Scientist: The target is a DUF3221 domain-containing protein from Eubacteriales, possibly just one domain of it, and the binder is a nanobody.

Target sequence: MDYIIEHEPSITGIVEKVEENFIMIYINTEGYPNGASCKVSLDVENDDSYTDVSVGDEVVVYYNGEIAESAPLQINTVYGITLKTPANRDIE

Starting nanobody: QVQLVESGGGSVQAGGSLRLSCAASGSLSDFNSLAWFRQAPGKGREGVAVIARSPTYFDAVKGRFTISQDNAKNTLYLQMNSLKPEDTAMYYCAAAEVVILYAPRRLELFMDYWGQGTQVTVSS

Numbering runs sequentially along each chain. What is the site like?

Colleague: The target offers an acidic loop around Asp48, Tyr50 and Asp52, a largely hydrophobic strand from Tyr79 to Leu83, and a helix bearing Ile4 and Ile5. The binder's CDR2 meets the loop, while CDR3 pairs with the strand and reaches the helix. All structures and binding changes here are computed, not measured.

Scientist: What happens with p.Ser54Gly/p.Leu101Ala/p.Tyr102Gln in the binder?

Colleague: Predicted affinity decreases. Gly54 gives up serine's hydrogen bonding to the target's Asp52, Ala101 keeps only target Ile81 among leucine's partners, and Gln102 loses target Thr51 and Val78. Reduced packing probably matters, but no single mutation can be blamed. The starting sequence remains the working design.

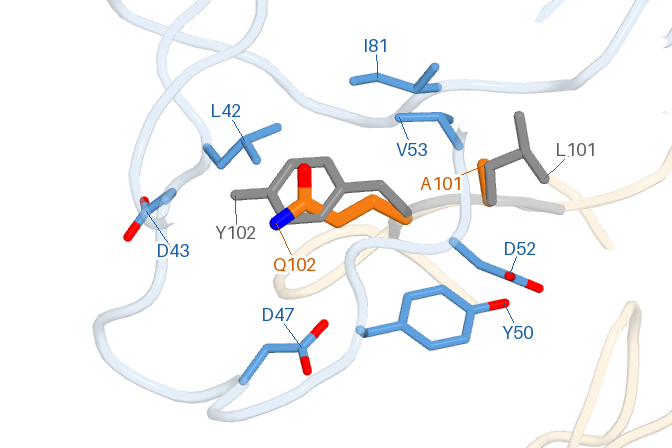
The p.Leu101Ala/p.Tyr102Gln mutations near target Leu42, Asp52 and Ile81, with old side chains gray, new ones orange and target residues blue. These views use one predicted model apiece and draw its polar contacts as dashes; only those that persist from model to model count as bonds in the text.

Scientist: And p.Tyr102Phe alone?

Colleague: This mutant is favored by the calculation and becomes the working design. Dropping the hydroxyl removes a hydrogen bond to the target's Asp43 backbone, but the ring stays against Leu42, Val78 and Ile81 and adds Val44. That hydrophobic cluster seems to suit a nonpolar ring.

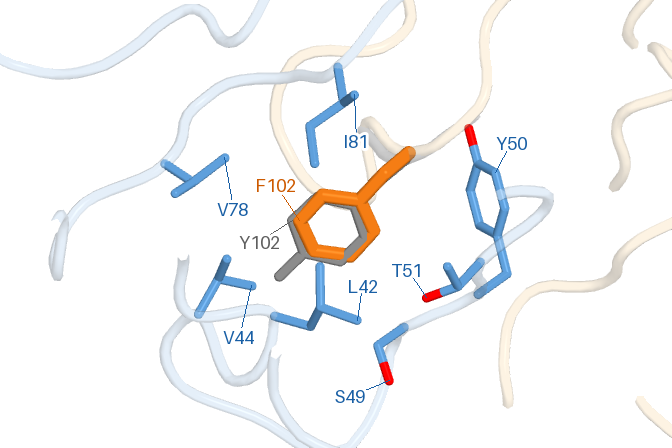
The p.Tyr102Phe mutation among target Leu42, Val44, Val78 and Ile81.

Scientist: What about p.Leu101Val next door?

Colleague: It is expected to reduce affinity sharply. Valine preserves the backbone hydrogen bonds to target Asp52 and Ile81 but no longer reaches Leu83, and CDR2 loses some contacts too. Leucine's extra length appears important, so it stays.

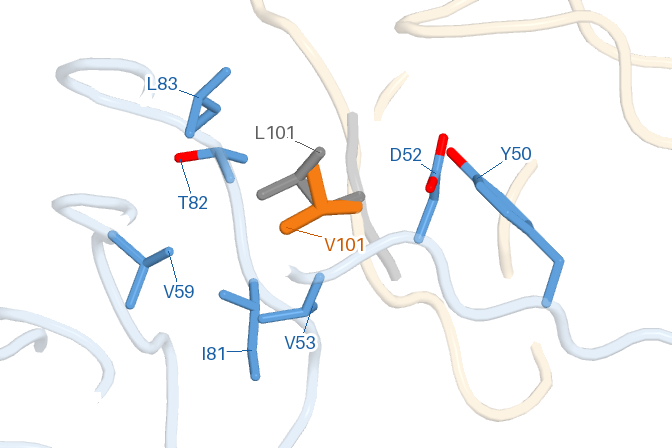
The p.Leu101Val mutation near target Val53, Ile81 and Leu83.

Scientist: How does p.Thr56Trp/p.Asp59Asn/p.Leu101Tyr fare?

Colleague: It underperforms in silico and is set aside. Trp56 rests on the target's Tyr50, as threonine did. Asn59 escapes the like charges of target Asp47 and Asp48 but loses contact with both. Tyr101 hydrogen-bonds to target Asp57 while giving up the backbone bond to Asp52. Their separate effects are unresolved.

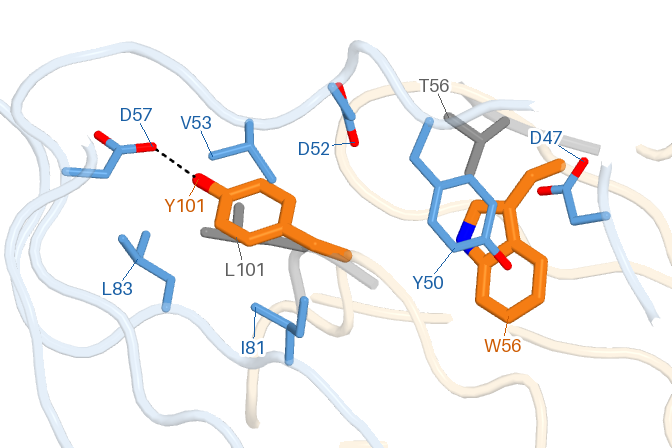
The p.Thr56Trp/p.Leu101Tyr mutations near target Tyr50, Asp52 and Asp57.

Scientist: And p.Thr56Tyr/p.Arg105Gly/p.Leu109Tyr?

Colleague: Predicted affinity increases, and all three enter the working design. Tyr56 keeps the contact with target Tyr50 and adds packing and a hydrogen bond at Ser49. Gly105 forfeits arginine's salt bridge to target Glu45, while Tyr109 takes over leucine's place against target Ile4. This mutant alone cannot apportion the credit.

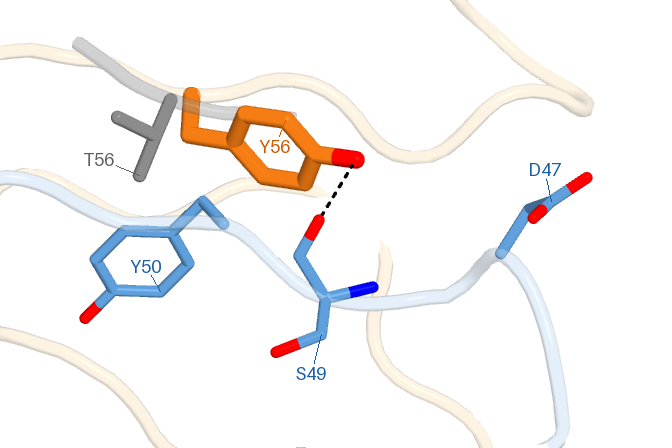
The p.Thr56Tyr mutation beside target Asp47, Ser49 and Tyr50.

Scientist: What does p.Phe58Ala do?

Colleague: It is predicted to be tolerated, with about the same affinity. The ring lay against target Asp48, which alanine only grazes. A new salt bridge from binder Arg53 to target Asp52 may compensate. With no gain, Phe58 stays.

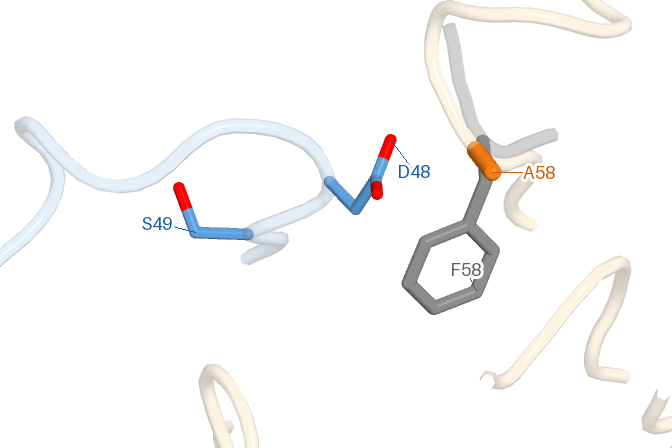
The p.Phe58Ala mutation near target Asp48 and Ser49.

Scientist: How about p.Leu101Asp?

Colleague: The calculation strongly disfavors it. The backbone bonds survive, but packing against target Thr82 and Leu83 disappears, and a negative charge lands near Asp52 and Asp57. Repulsion probably compounds the lost hydrophobic contact. Leucine is retained.

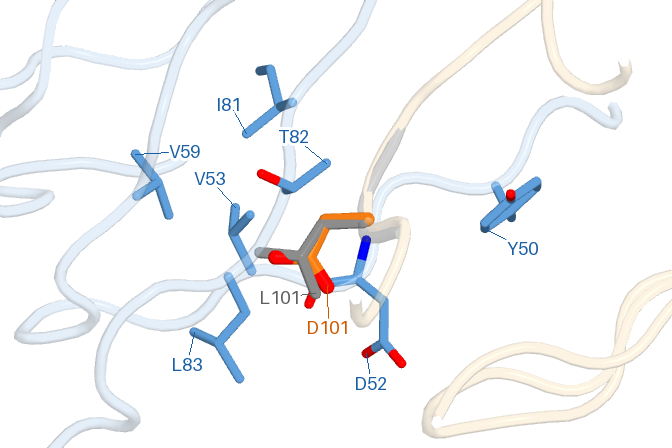
The p.Leu101Asp mutation near target Asp52, Val53 and Leu83.

Scientist: What of p.Ser33Thr, in CDR1?

Colleague: It outperforms in silico and joins the working design. Neither residue touches the target consistently, and binder Arg53 even loses a hydrogen bond to target Ser54, so the contacts don't explain the gain.

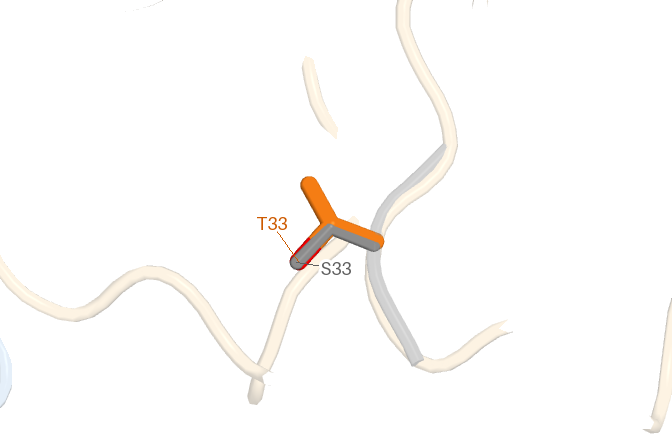
The p.Ser33Thr mutation, with no target residue close enough to draw.

Scientist: Suppose position 56 reverts, with p.Tyr56Thr?

Colleague: Predicted affinity decreases steeply, so Tyr56 remains. Threonine still touches target Tyr50 but loses tyrosine's hydrogen bonds to Asp48 and the Ser49 backbone. Tested alone, this reversal suggests that the long, hydroxyl-tipped ring matters on the acidic loop.

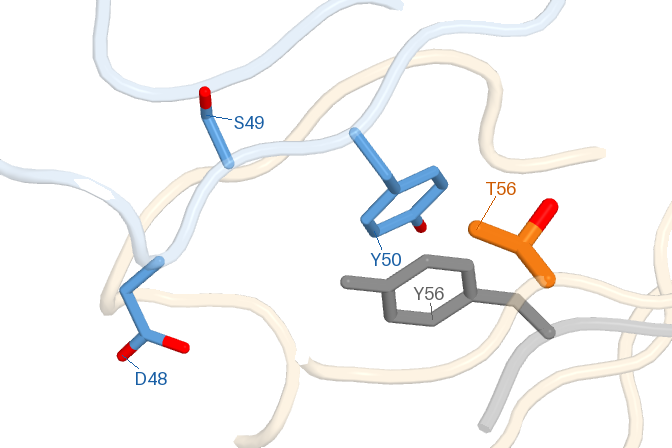
The p.Tyr56Thr mutation beside target Asp48, Ser49 and Tyr50.

Scientist: And p.Arg106Met?

Colleague: That is expected to reduce affinity, and arginine stays. Both side chains lie against target Ile4 and Tyr79, so the contacts offer no explanation. Positive charge might help near so acidic a target, but that is an inference.

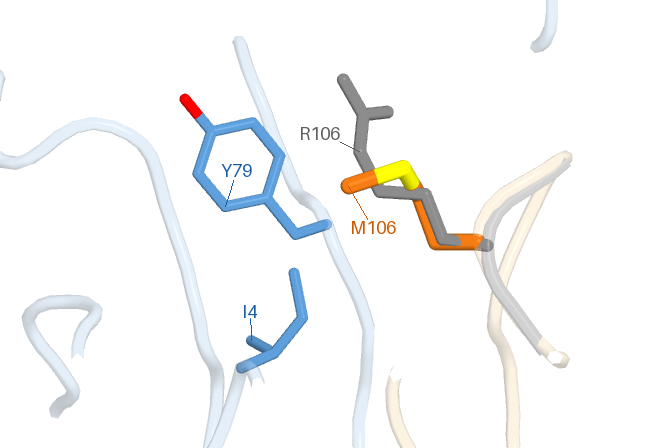
The p.Arg106Met mutation against target Ile4 and Tyr79.

Scientist: What comes of p.Phe110Gln?

Colleague: It is predicted to be very damaging and is dropped. Phenylalanine spans the target's helix and strands, touching Ile4, Ile5, Tyr62, Tyr79, Gly80 and Thr82. The mutant cannot be placed reliably, so its contacts are unknown, but a polar amide plausibly suits that hydrophobic patch poorly.

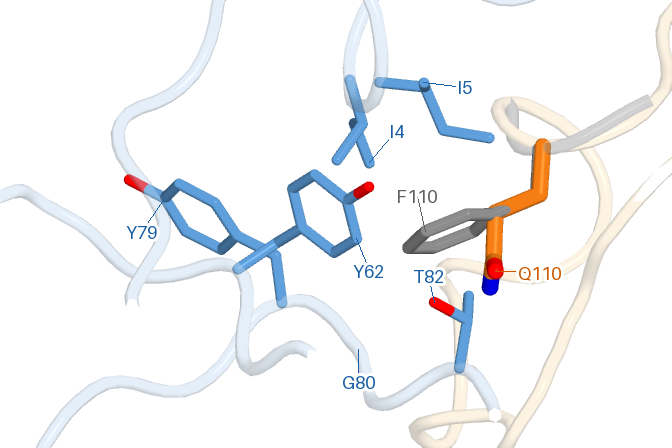
The p.Phe110Gln mutant laid onto the working design's pose, near target Ile4, Ile5, Tyr62 and Tyr79.

Scientist: How does p.Pro104Thr compare?

Colleague: It underperforms badly in silico, so proline is kept. Proline only brushes the target, whereas threonine hydrogen-bonds to the target's Asp43 backbone. Other backbone bonds appear too, but binder Phe102 loses target Val44. Proline's rigidity may hold CDR3 in a useful shape.

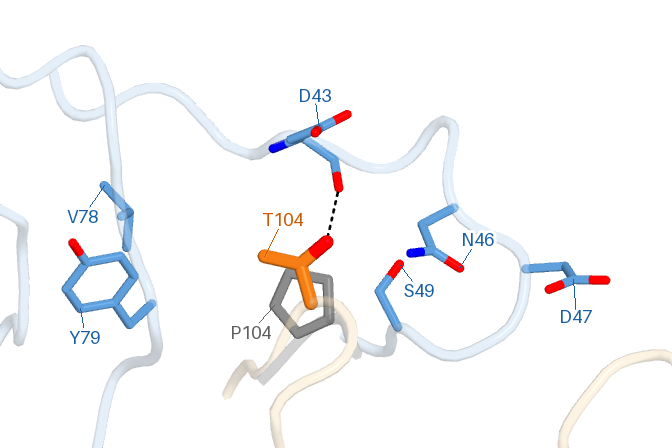
The p.Pro104Thr mutation near target Asp43, Asp47 and Tyr79.

Scientist: What about p.Tyr56Met?

Colleague: A large decrease in affinity is predicted, and tyrosine stays. Like threonine, methionine touches target Tyr50 without hydrogen-bonding to Asp48 or Ser49. A long nonpolar side chain is apparently not enough.

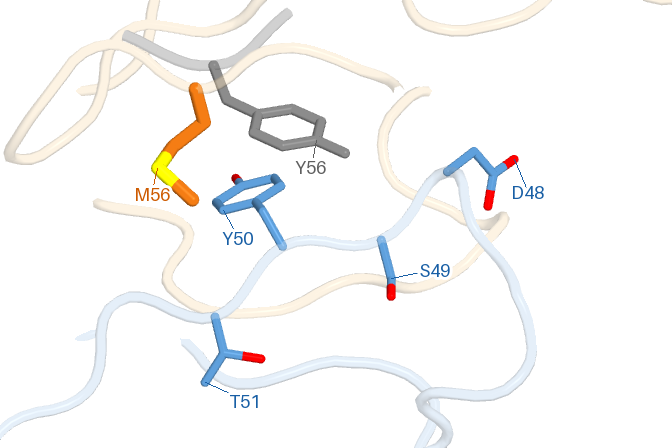
The p.Tyr56Met mutation beside target Asp48, Ser49 and Tyr50.

Scientist: And the combination p.Tyr56Thr/p.Val99Leu/p.Tyr109Ala?

Colleague: It is disfavored by the calculation and not adopted. Thr56 again loses the bonds to the target's loop. Leu99 keeps valine's backbone pairing and packing with target Leu83, while Ala109 still touches target Ile4 but loses a backbone bond to Tyr3. The drop is smaller than with p.Tyr56Thr alone, for reasons the contacts leave unclear.

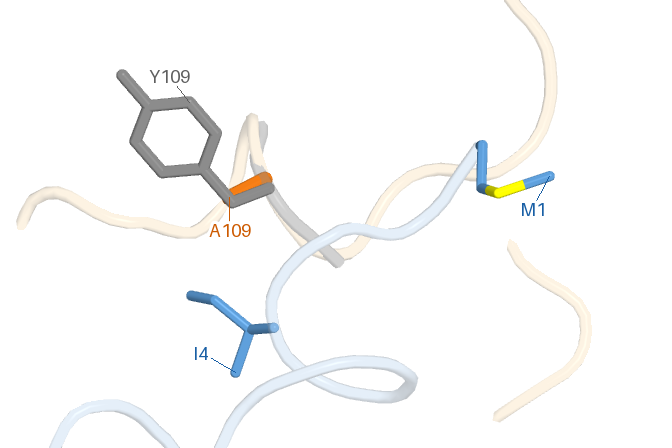
The p.Tyr109Ala mutation near target Met1 and Ile4.

Scientist: What happens with p.Arg53Asn?

Colleague: Predicted affinity decreases greatly, so Arg53 is retained. Asparagine still hydrogen-bonds to target Asp52 but loses the salt bridge to Asp57 and the packing against Leu83. Arginine's reach and charge both seem useful here.

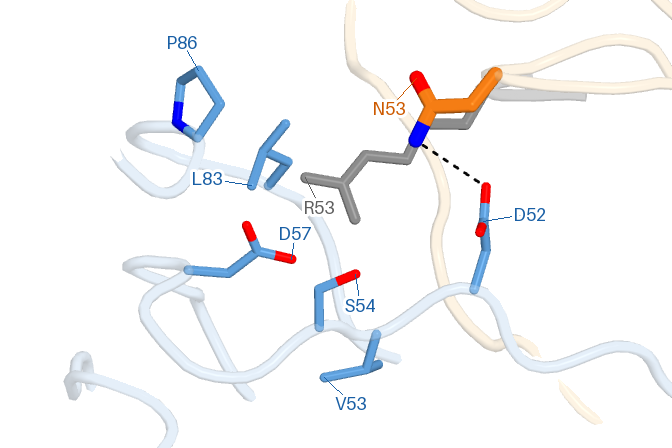
The p.Arg53Asn mutation near target Asp52, Asp57 and Leu83.

Scientist: And p.Tyr56Thr/p.Val99Glu/p.Arg106Asn?

Colleague: This is predicted to be highly damaging, and none of it is kept. Glu99 maintains the contacts with target Leu83, and Asn106 adds a hydrogen bond to the target's Tyr79 backbone, but together they make the binder more negative against an acidic surface. Thr56 loses its usual loop bonds, which alone could account for the result.

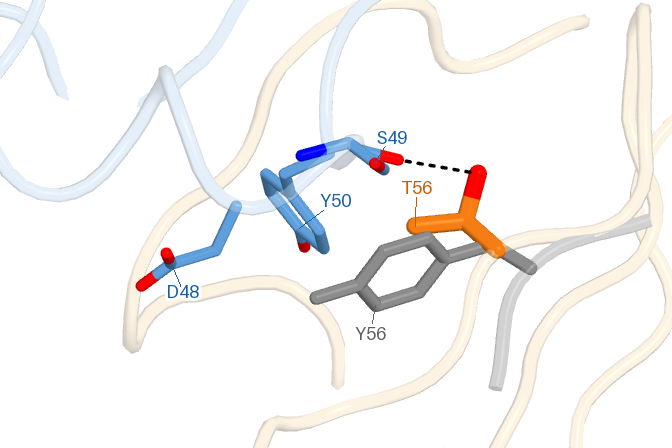
The p.Tyr56Thr mutation of this mutant, near target Asp48, Ser49 and Tyr50.

Scientist: How does p.Phe58Ala behave now that Thr33 is present?

Colleague: This time it is expected to reduce affinity, so Phe58 stays. Alanine again only grazes target Asp48, while binder Tyr56 loses target Ser49 and binder Phe102 loses target Val44. Tolerance at this position seems to depend on the surrounding sequence.

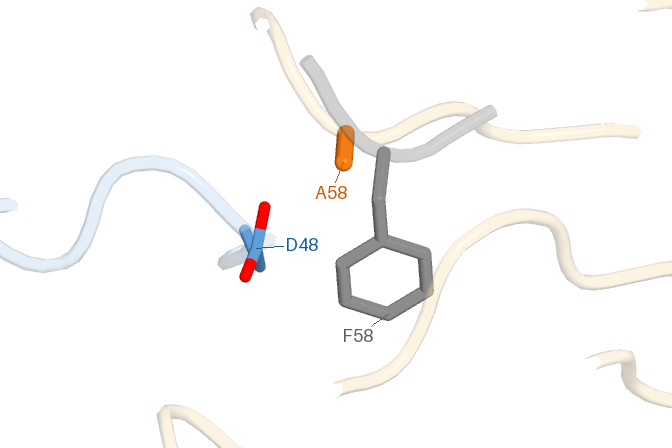
The p.Phe58Ala mutation beside target Asp48.

Scientist: Which design is best overall?

Colleague: The working design, carrying p.Ser33Thr/p.Thr56Tyr/p.Tyr102Phe/p.Arg105Gly/p.Leu109Tyr. It far outperforms the start in silico, and its interface is predicted with confidence.

Final nanobody: QVQLVESGGGSVQAGGSLRLSCAASGSLSDFNTLAWFRQAPGKGREGVAVIARSPYYFDAVKGRFTISQDNAKNTLYLQMNSLKPEDTAMYYCAAAEVVILFAPGRLEYFMDYWGQGTQVTVSS

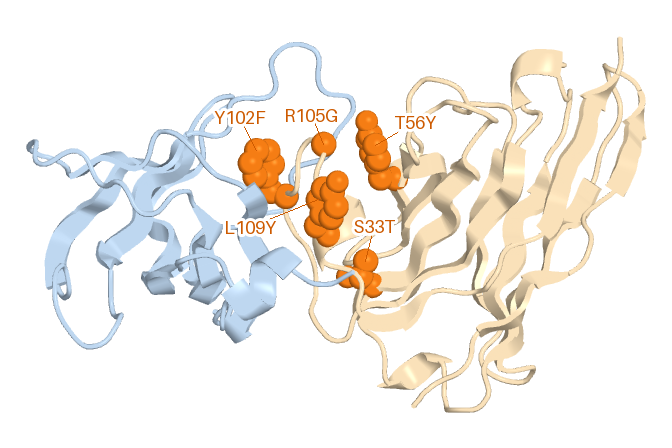
The final complex, with target pale blue, binder pale orange and side chains that differ from the start as orange spheres.

Scientist: So what does this target want from a binder?

Colleague: The predictions favor a CDR3 whose backbone pairs with the target's Ile81 and Leu83, backed by well-fitted hydrophobic side chains. That means leucine at binder position 101, phenylalanine at 102 against the target's Leu42 cluster, and phenylalanine at 110 between helix and strands. On the acidic side, they favor binder Arg53 for its salt bridge and Tyr56 for hydrogen bonds and packing together. Binder Pro104, Arg106 and Thr33 are also preferred, for less visible reasons, and Phe58 is safer kept.

They argue against shortening Leu101, placing negative charge beside target Asp52 and Asp57, or making the hydrophobic anchors polar. An added hydrogen bond is no guarantee of a predicted gain if packing or loop shape suffers.